# Minibinder design review: an Enterococcus cecorum transposase family protein

The target was a transposase family protein from Enterococcus cecorum.

Target sequence: KMSLLNNIKKTCQSTTTFIKKLLSIKDDNITFPTYTDALSEEEVHGVPSKVFSGLLSYPENPYCCPKCGVVGSVIKHTPKASLIQMIPFQNVPAYLRLYKQRYRCKDCDHTFSATTNIVDENCYISKALKFAILSDLKQKCSMTDIANRYFVSPKTVERILKSYTYEVNPYTYQLPE

Starting binder sequence: SEEKIKQLLKELEEIEESEDIISKDLDKNGLLNLSPEMSIHKIIAIFSNLDRIIEEGEEAAKQ

Computed backbone of the complex, before any changes:
């Protein structure tokens, strides 16, 4: 009994790591706790797609309210989902439906969401997908070919390129590992 | 019940082996070039099997 439950826990951890590898996710606060619903097939923008459903939650509630500063006032609030575009699987578009845990201060009623570095604020395209697109742009692939390959519009490819050149234009590059 | 526990433990091992095989294919070929017959259907099976094993394992632990 105890051996079975321990092995189930081990396998759930390895499967979370496996999904994160598939999706290029490097955030310890993202988990995939329901595996039957973890992968679904849905139409997104009229295109049959694979959707992974995950949870973004802090291990413990924040120590204090980020607005009013009261200690111990933060409780969980209903999660809210956002749909983030990921690198496609073998010409099939892939998305992460990320249920972001929300929090509420009991004292001032401020609400806020858990945050993650896999996607920029107010952006619905993962950083991994942006970097894949930028890599192809460096190899001088046409914008139309890149758009078709990653299931994004050519305008989205152009926007990603412009956003990248703005970030590096005034200063030096930051080299990834 | 004991035979059921042995079955579930073996199935968990098979899931981990499948994850390892797909991970090696991913390391070798990259996400965009995964083997077509290998990746999507195997991934779906991993999730379906793990959910079933968890449900059956929790039921077996309650006895």
């Amino acid at each position: 009994k105890m051996s079975l439950l321990n092995n189930i826990k081990k396998t759930c951890q390895s499967t979370t790591t496996f999904i994160k590898k598939l999706l290029s996710i490097k955030d310890d606060n993202i988990t995939f706790p329901t595996y039957t619903d973890a992968l679904s097939e849905e139409e997104v923008h009229g295109v049959p797609s694979k959707v992974f459903s995950g949870l973004l939650s802090y291990p413990e509630n924040p120590y204090c309210c980020p607005k009013c500063g009261v200690v111990g006032s933060v409780i969980k609030h209903t999660p809210k989902a956002s749909l983030i575009q990921m690198i496609p699987f073998q010409n099939v578009p892939a998305y992460l439906r990320l249920y972001k845990q929300r929090y509420r201060c009991k004292d001032c009623d401020h609400t806020f969401s858990a945050t993650t570095n896999i996607v920029d604020e107010n952006c619905y395209i993962s950083k991994a997908l942006k970097f894949a697109i930028l890599s192809d742009l460096k190899q001088k692939c046409s914008m139309t070919d890149i758009a078709n390959r990653y299931f994004v519009s050519p305008k989205t490819v152009e926007r990603i390129l412009k956003s990248y050149t703005y970030e590096v234009n005034p200063y030096t590059y930051q080299l990834p590992e | 019940s004991e035979e059921k526990i042995k079955q579930l433990l073996k199935e968990l091992e098979e899931i981990e082996e499948s994850e390892d095989i797909i991970s090696k294919d991913l390391d070798k070929n990259g996400l965009l070039n995964l083997s077509p017959e290998m990746s999507i259907h195997k991934i779906i099976a991993i999730f379906s099997n793990l959910d079933r094993i968890i449900e059956e394992g929790e039921e077996a632990a309650k006895q």

All structures and effects on binding described here were computed, and none was measured in an experiment.

## Trial 1: L32Q

L32Q put a polar amide in the loop between the binder's two helices, where leucine had rested against target Y150. The variant scored far below the starting design, which remained the baseline. No reliable binding arrangement emerged, suggesting that the loop needed a nonpolar contact at this spot.

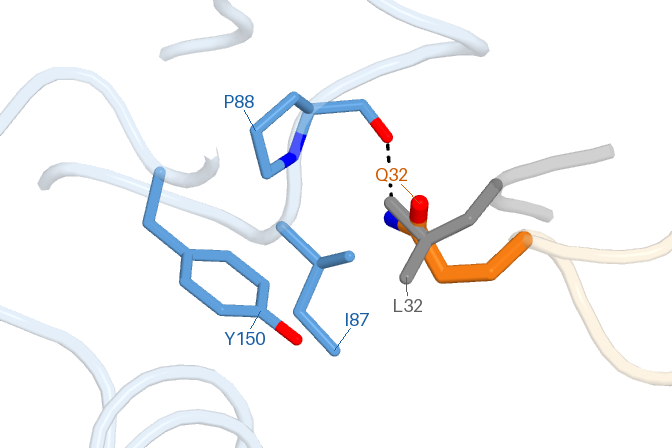
L32Q near target I87, P88 and Y150, with the old side chain in gray, the new one in orange and target residues in blue. In every panel, a dashed line is a polar contact in that particular model; the text counts only contacts that most of the models share.

## Trial 2: L8F+L26W

Two leucines in binder helix 1 became aromatic: L8, which had touched target L4, and L26, which had touched target L22. The modelled interaction became much weaker, and the binder's placement was uncertain. Either ring may have been too bulky for a leucine site, but their effects could not be separated.

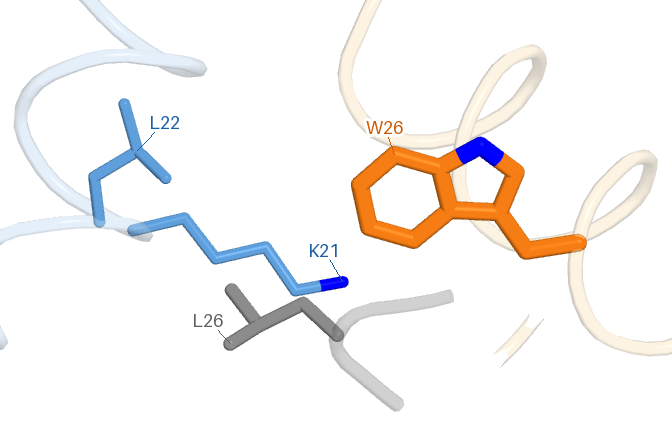
L26W beside target K21 and L22, with the variant overlaid on the baseline pose.

## Trial 3: L31W+G57F

Binder L31, in the loop, had lain against target I87 and F89, while G57 in helix 2 had only grazed target L4 and I8. Enlarging both through L31W+G57F was expected to reduce affinity sharply. The model gave no dependable complex. Tryptophan may have crowded the loop contact, or phenylalanine may have prevented the close approach that glycine allowed.

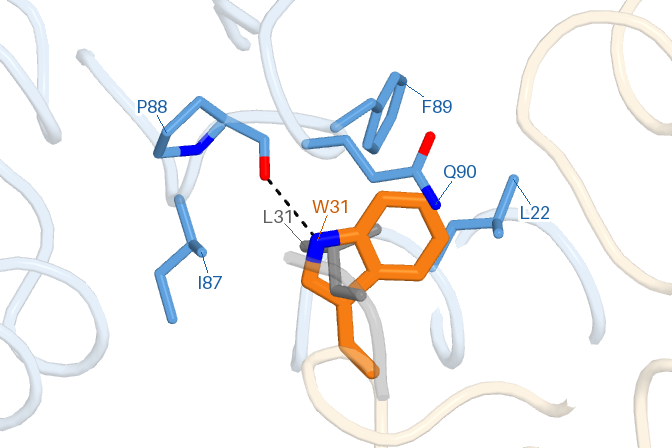
L31W among target L22, I87, P88, F89 and Q90.

## Trial 4: L8F+D51I

L8F, at the contact with target L4, was paired with D51I in binder helix 2. The aspartate had touched target Y35 and T36 and hydrogen bonded to the T36 backbone. This pair scored far below the baseline and left the binding geometry unresolved. Isoleucine could not supply that hydrogen bond, a plausible cost, although L8F may also have contributed.

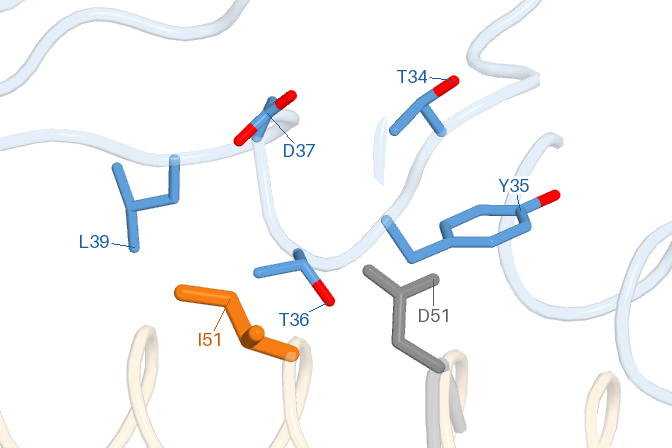
D51I near target T34, Y35, T36, D37 and L39, superimposed on the baseline pose.

## Trial 5: I22W+G57I

I22W+G57I added bulk to both binder helices. I22 had met target F18, and G57 had sat just within reach of target L4 and I8. A large loss of affinity was predicted, with no trustworthy placement of the binder. Crowding at either site was a possible cause, and neither mutation could be blamed individually.

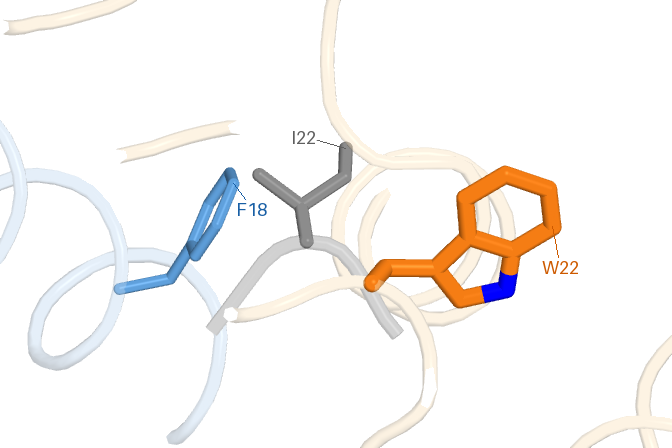
I22W and target F18, with the variant aligned to the baseline pose.

## Trial 6: L12Q+E19G

Both mutations fell in binder helix 1. L12 had nestled among target N7, I8 and T11, while E19 had hydrogen bonded to target S14 and T15 and leaned on T15 and F18. The modelled interaction weakened greatly, and the new contacts could not be read reliably. Glutamine brought polarity to a packing site, while glycine removed the bonding side chain and tends to destabilize helices, so either could have been responsible.

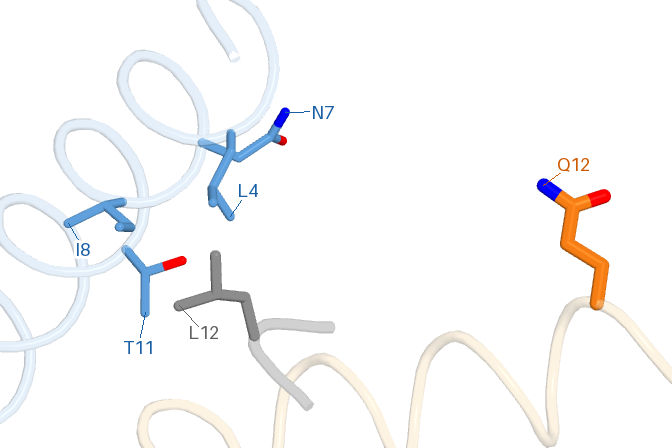
L12Q among target L4, N7, I8 and T11, overlaid on the baseline pose.

## Trial 7: L34F+S39Q

L34F+S39Q altered the binder loop, where L34 had made a backbone hydrogen bond to target Q90 and S39 had lacked a consistent partner. The variant scored about level with the baseline and was not carried forward.

F34 touched target L22 in place of the Q90 bond, Q39 found no steady contact, and binder P36 gained one with target F89. The added packing may have roughly offset the lost bond.

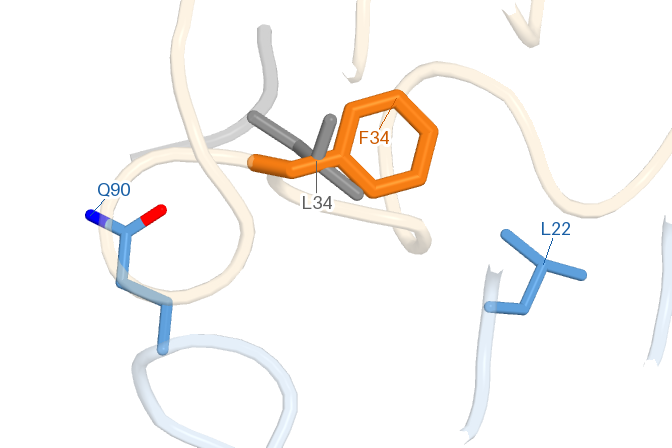
L34F with target L22 and Q90.

## Trial 8: L50Y

In binder helix 2, L50Y replaced a leucine seated among target T11, T15 and Y35. This single mutation was expected to reduce affinity substantially. The binder no longer had a well-defined position, probably because the longer, rigid tyrosine and its hydroxyl fitted poorly into a space that suited leucine.

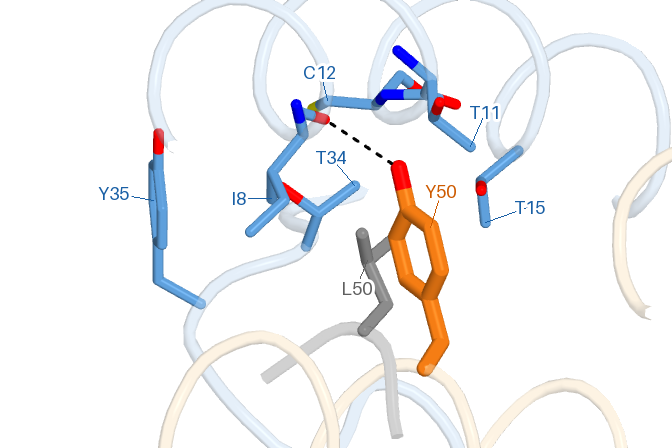
L50Y surrounded by target I8, T11, C12, T15, T34 and Y35.

## Trial 9: E16S

E16S shortened a glutamate in binder helix 1 that had hydrogen bonded to target T11. The result scored far below the baseline, without a credible bound arrangement. Serine can also form hydrogen bonds, but it may have been too short to reach. Losing a negative charge near target K10 could have mattered too.

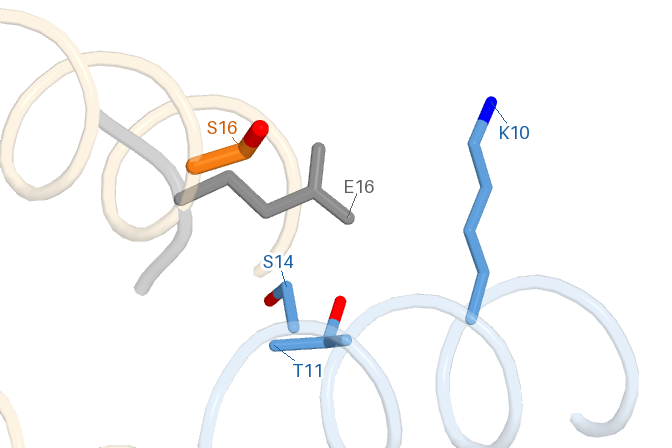
E16S near target K10, T11 and S14.

## Trial 10: S23E+I53V

S23E+I53V changed two marginal contacts: S23 in binder helix 1 had brushed target F18 and K21, and I53 in helix 2 had brushed target I8. The modelled interaction became far weaker, and the complex could not be placed with confidence. Such light original contacts did not explain so large a loss.

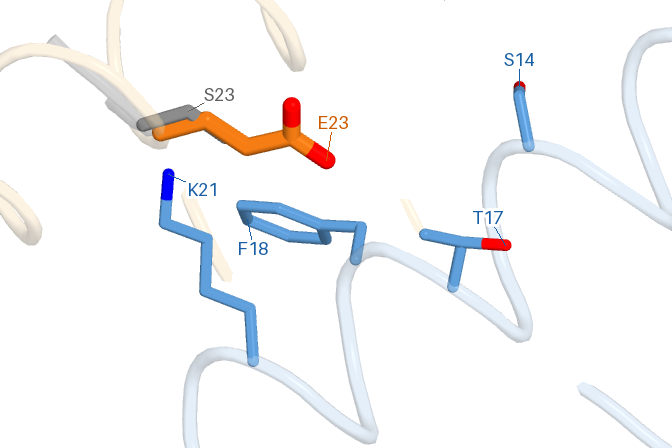
S23E beside target S14, T17, F18 and K21, superimposed on the baseline pose.

## Trial 11: I22M

I22M exchanged the branched side chain touching target F18 for a flexible one of similar size in binder helix 1. Predicted affinity fell steeply, and no dependable contacts could be assigned. Nonpolar character alone seemed insufficient here. A need for isoleucine's compact shape would also fit trial 5, although I22W had not been tried alone.

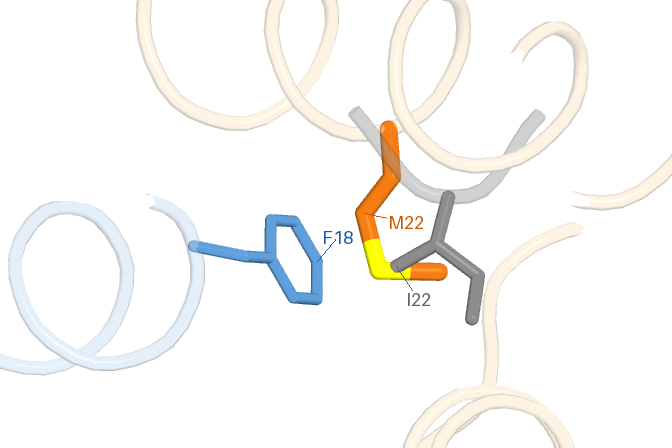
I22M next to target F18.

## Trial 12: L8S

L8S placed a small polar residue near the start of binder helix 1, where leucine had contacted target L4. The variant scored far above the baseline and replaced it.

S8 only grazed target L4. Farther away, binder L32 gained contacts with target P88 and R149, and binder L34 with target F89, while binder I43 and I46 lost theirs with target L22 and F18, respectively. A smaller side chain may have let the binder settle differently and engage its loop more fully. That reading agreed with the poor results of both variants containing the larger L8F, though each carried a second mutation.

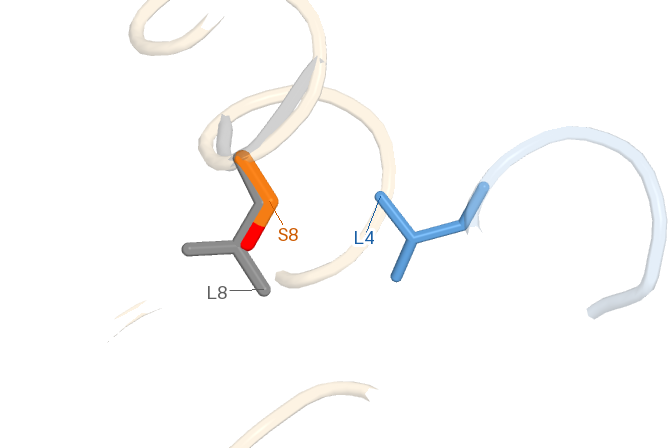
L8S beside target L4.

## Trial 13: F47M

On the baseline now carrying L8S, F47M removed a ring in binder helix 2 that had contacted target T15, F18, I19, Y35, A38 and L39. The modelled interaction grew much weaker, leaving the binding mode uncertain. Methionine probably could not fill this broad, largely nonpolar site as the flat aromatic ring had.

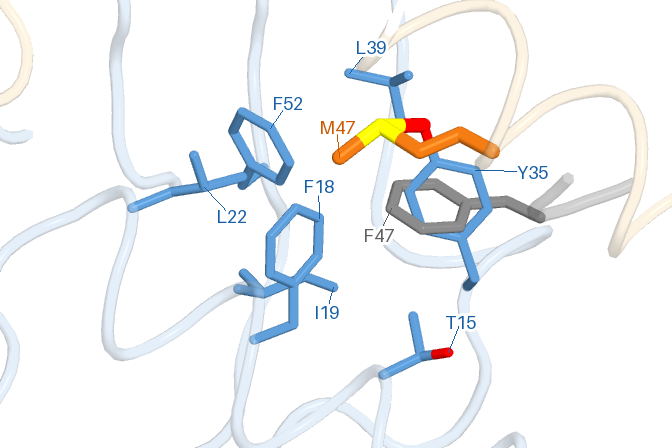
F47M among target T15, F18, I19, L22, Y35, L39 and F52.

## Trial 14: L31V+L32Q

L31V+L32Q changed neighboring leucines in the binder loop. L31 had rested on target I87 and F89, and L32 on target P88 and R149. Together the mutations were expected to reduce affinity greatly, and no reliable complex was obtained. L32Q had been damaging alone on the earlier baseline and may have accounted for the loss, so the effect of the shorter valine remained unknown.

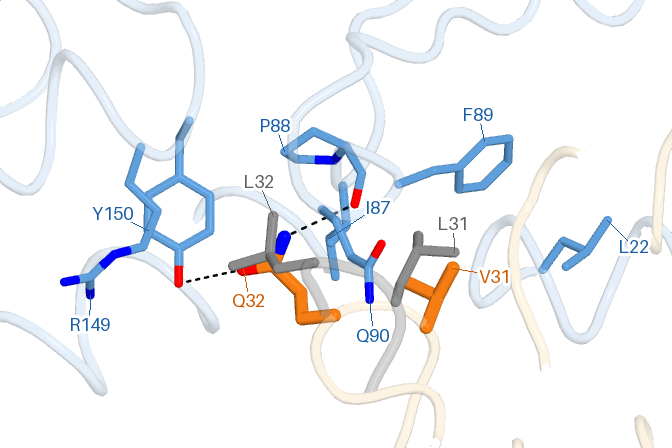
L31V+L32Q with target L22, I87, P88, F89, Q90, R149 and Y150.

## Trial 15: I40E

I40E introduced a negative charge at the start of binder helix 2, where isoleucine had touched target L39, K50 and F89. It scored far below the baseline, and the binder's position became uncertain. The cost of placing a carboxylate against L39 and F89 likely outweighed any attraction to K50.

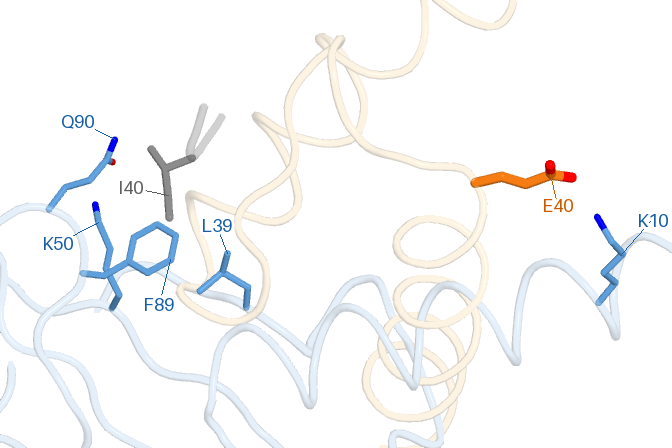
I40E with target L39, K50, F89 and Q90, overlaid on the baseline pose.

## Trial 16: M38I+I44K

M38I changed a binder loop residue with no lasting target contact, and I44K changed a helix 2 residue that had touched target L39. The modelled interaction became stronger, and the variant became the baseline.

K44 kept the L39 contact and added a salt bridge to target E41, while I38 made a backbone hydrogen bond to target Q90. Lysine plausibly suited its site because its hydrocarbon stem could lie against leucine while its charged tip reached glutamate. Isoleucine may have helped by shaping the loop, but neither mutation was tried alone.

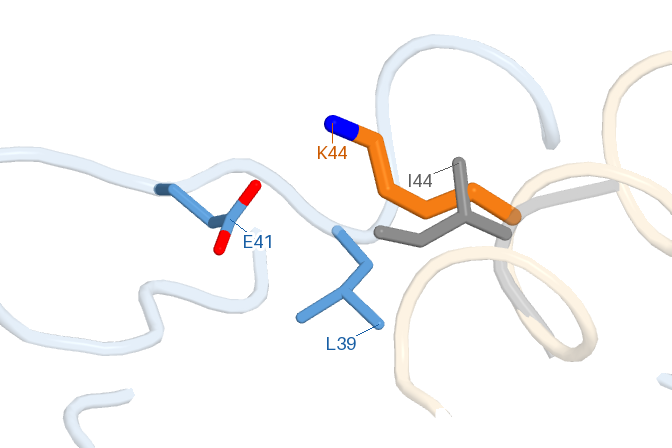
I44K beside target L39 and E41.

## The best design

The best design carried L8S+M38I+I44K. It scored far above the starting design, and its interface was predicted with confidence.

Final binder sequence: SEEKIKQSLKELEEIEESEDIISKDLDKNGLLNLSPEISIHKIKAIFSNLDRIIEEGEEAAKQ

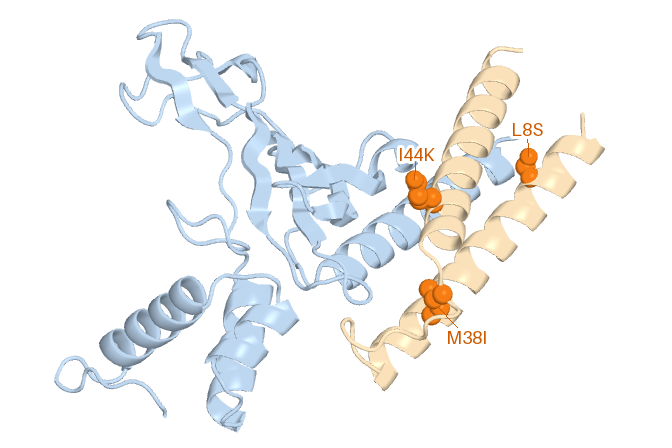
The whole final complex, with the target in pale blue, the binder in pale orange and the side chains changed by L8S+M38I+I44K as orange spheres.

## What this target wants from a binder

The predictions favored a closely fitted nonpolar core. Binder F47 spanned target T15, F18, I19, Y35 and L39, binder L50 sat among target T11, C12, T15 and Y35, and binder I22 met target F18. Shape appeared to matter, since F47M, L50Y and I22M were each very costly alone. Nonpolar side chains were also preferred at binder L32, against target P88, R149 and Y150, and at binder I40, against target L39. Binder L12, L26 and L31 extended the packing, but were changed only in pairs.

Around that core, the models favored polar side chains able to reach a specific partner. The clearest case was binder E16, which bonded to target T11 and, in the final design, paired with target K10. Binder E19 bonded to target S14 and T15, D51 to target Y35 and T36, and K44 to target E41, though support for these came from paired mutations. The final loop also made backbone hydrogen bonds to target Q90 through binder S35 and I38.

At binder position 8, beside target L4, the predictions favored small serine over leucine. They argued against polar replacements at binder 32 and 40, shortening E16, and reshaping the core side chains. Added bulk at binder 8, 26, 31 or 57 was also suspect, although never tested in isolation.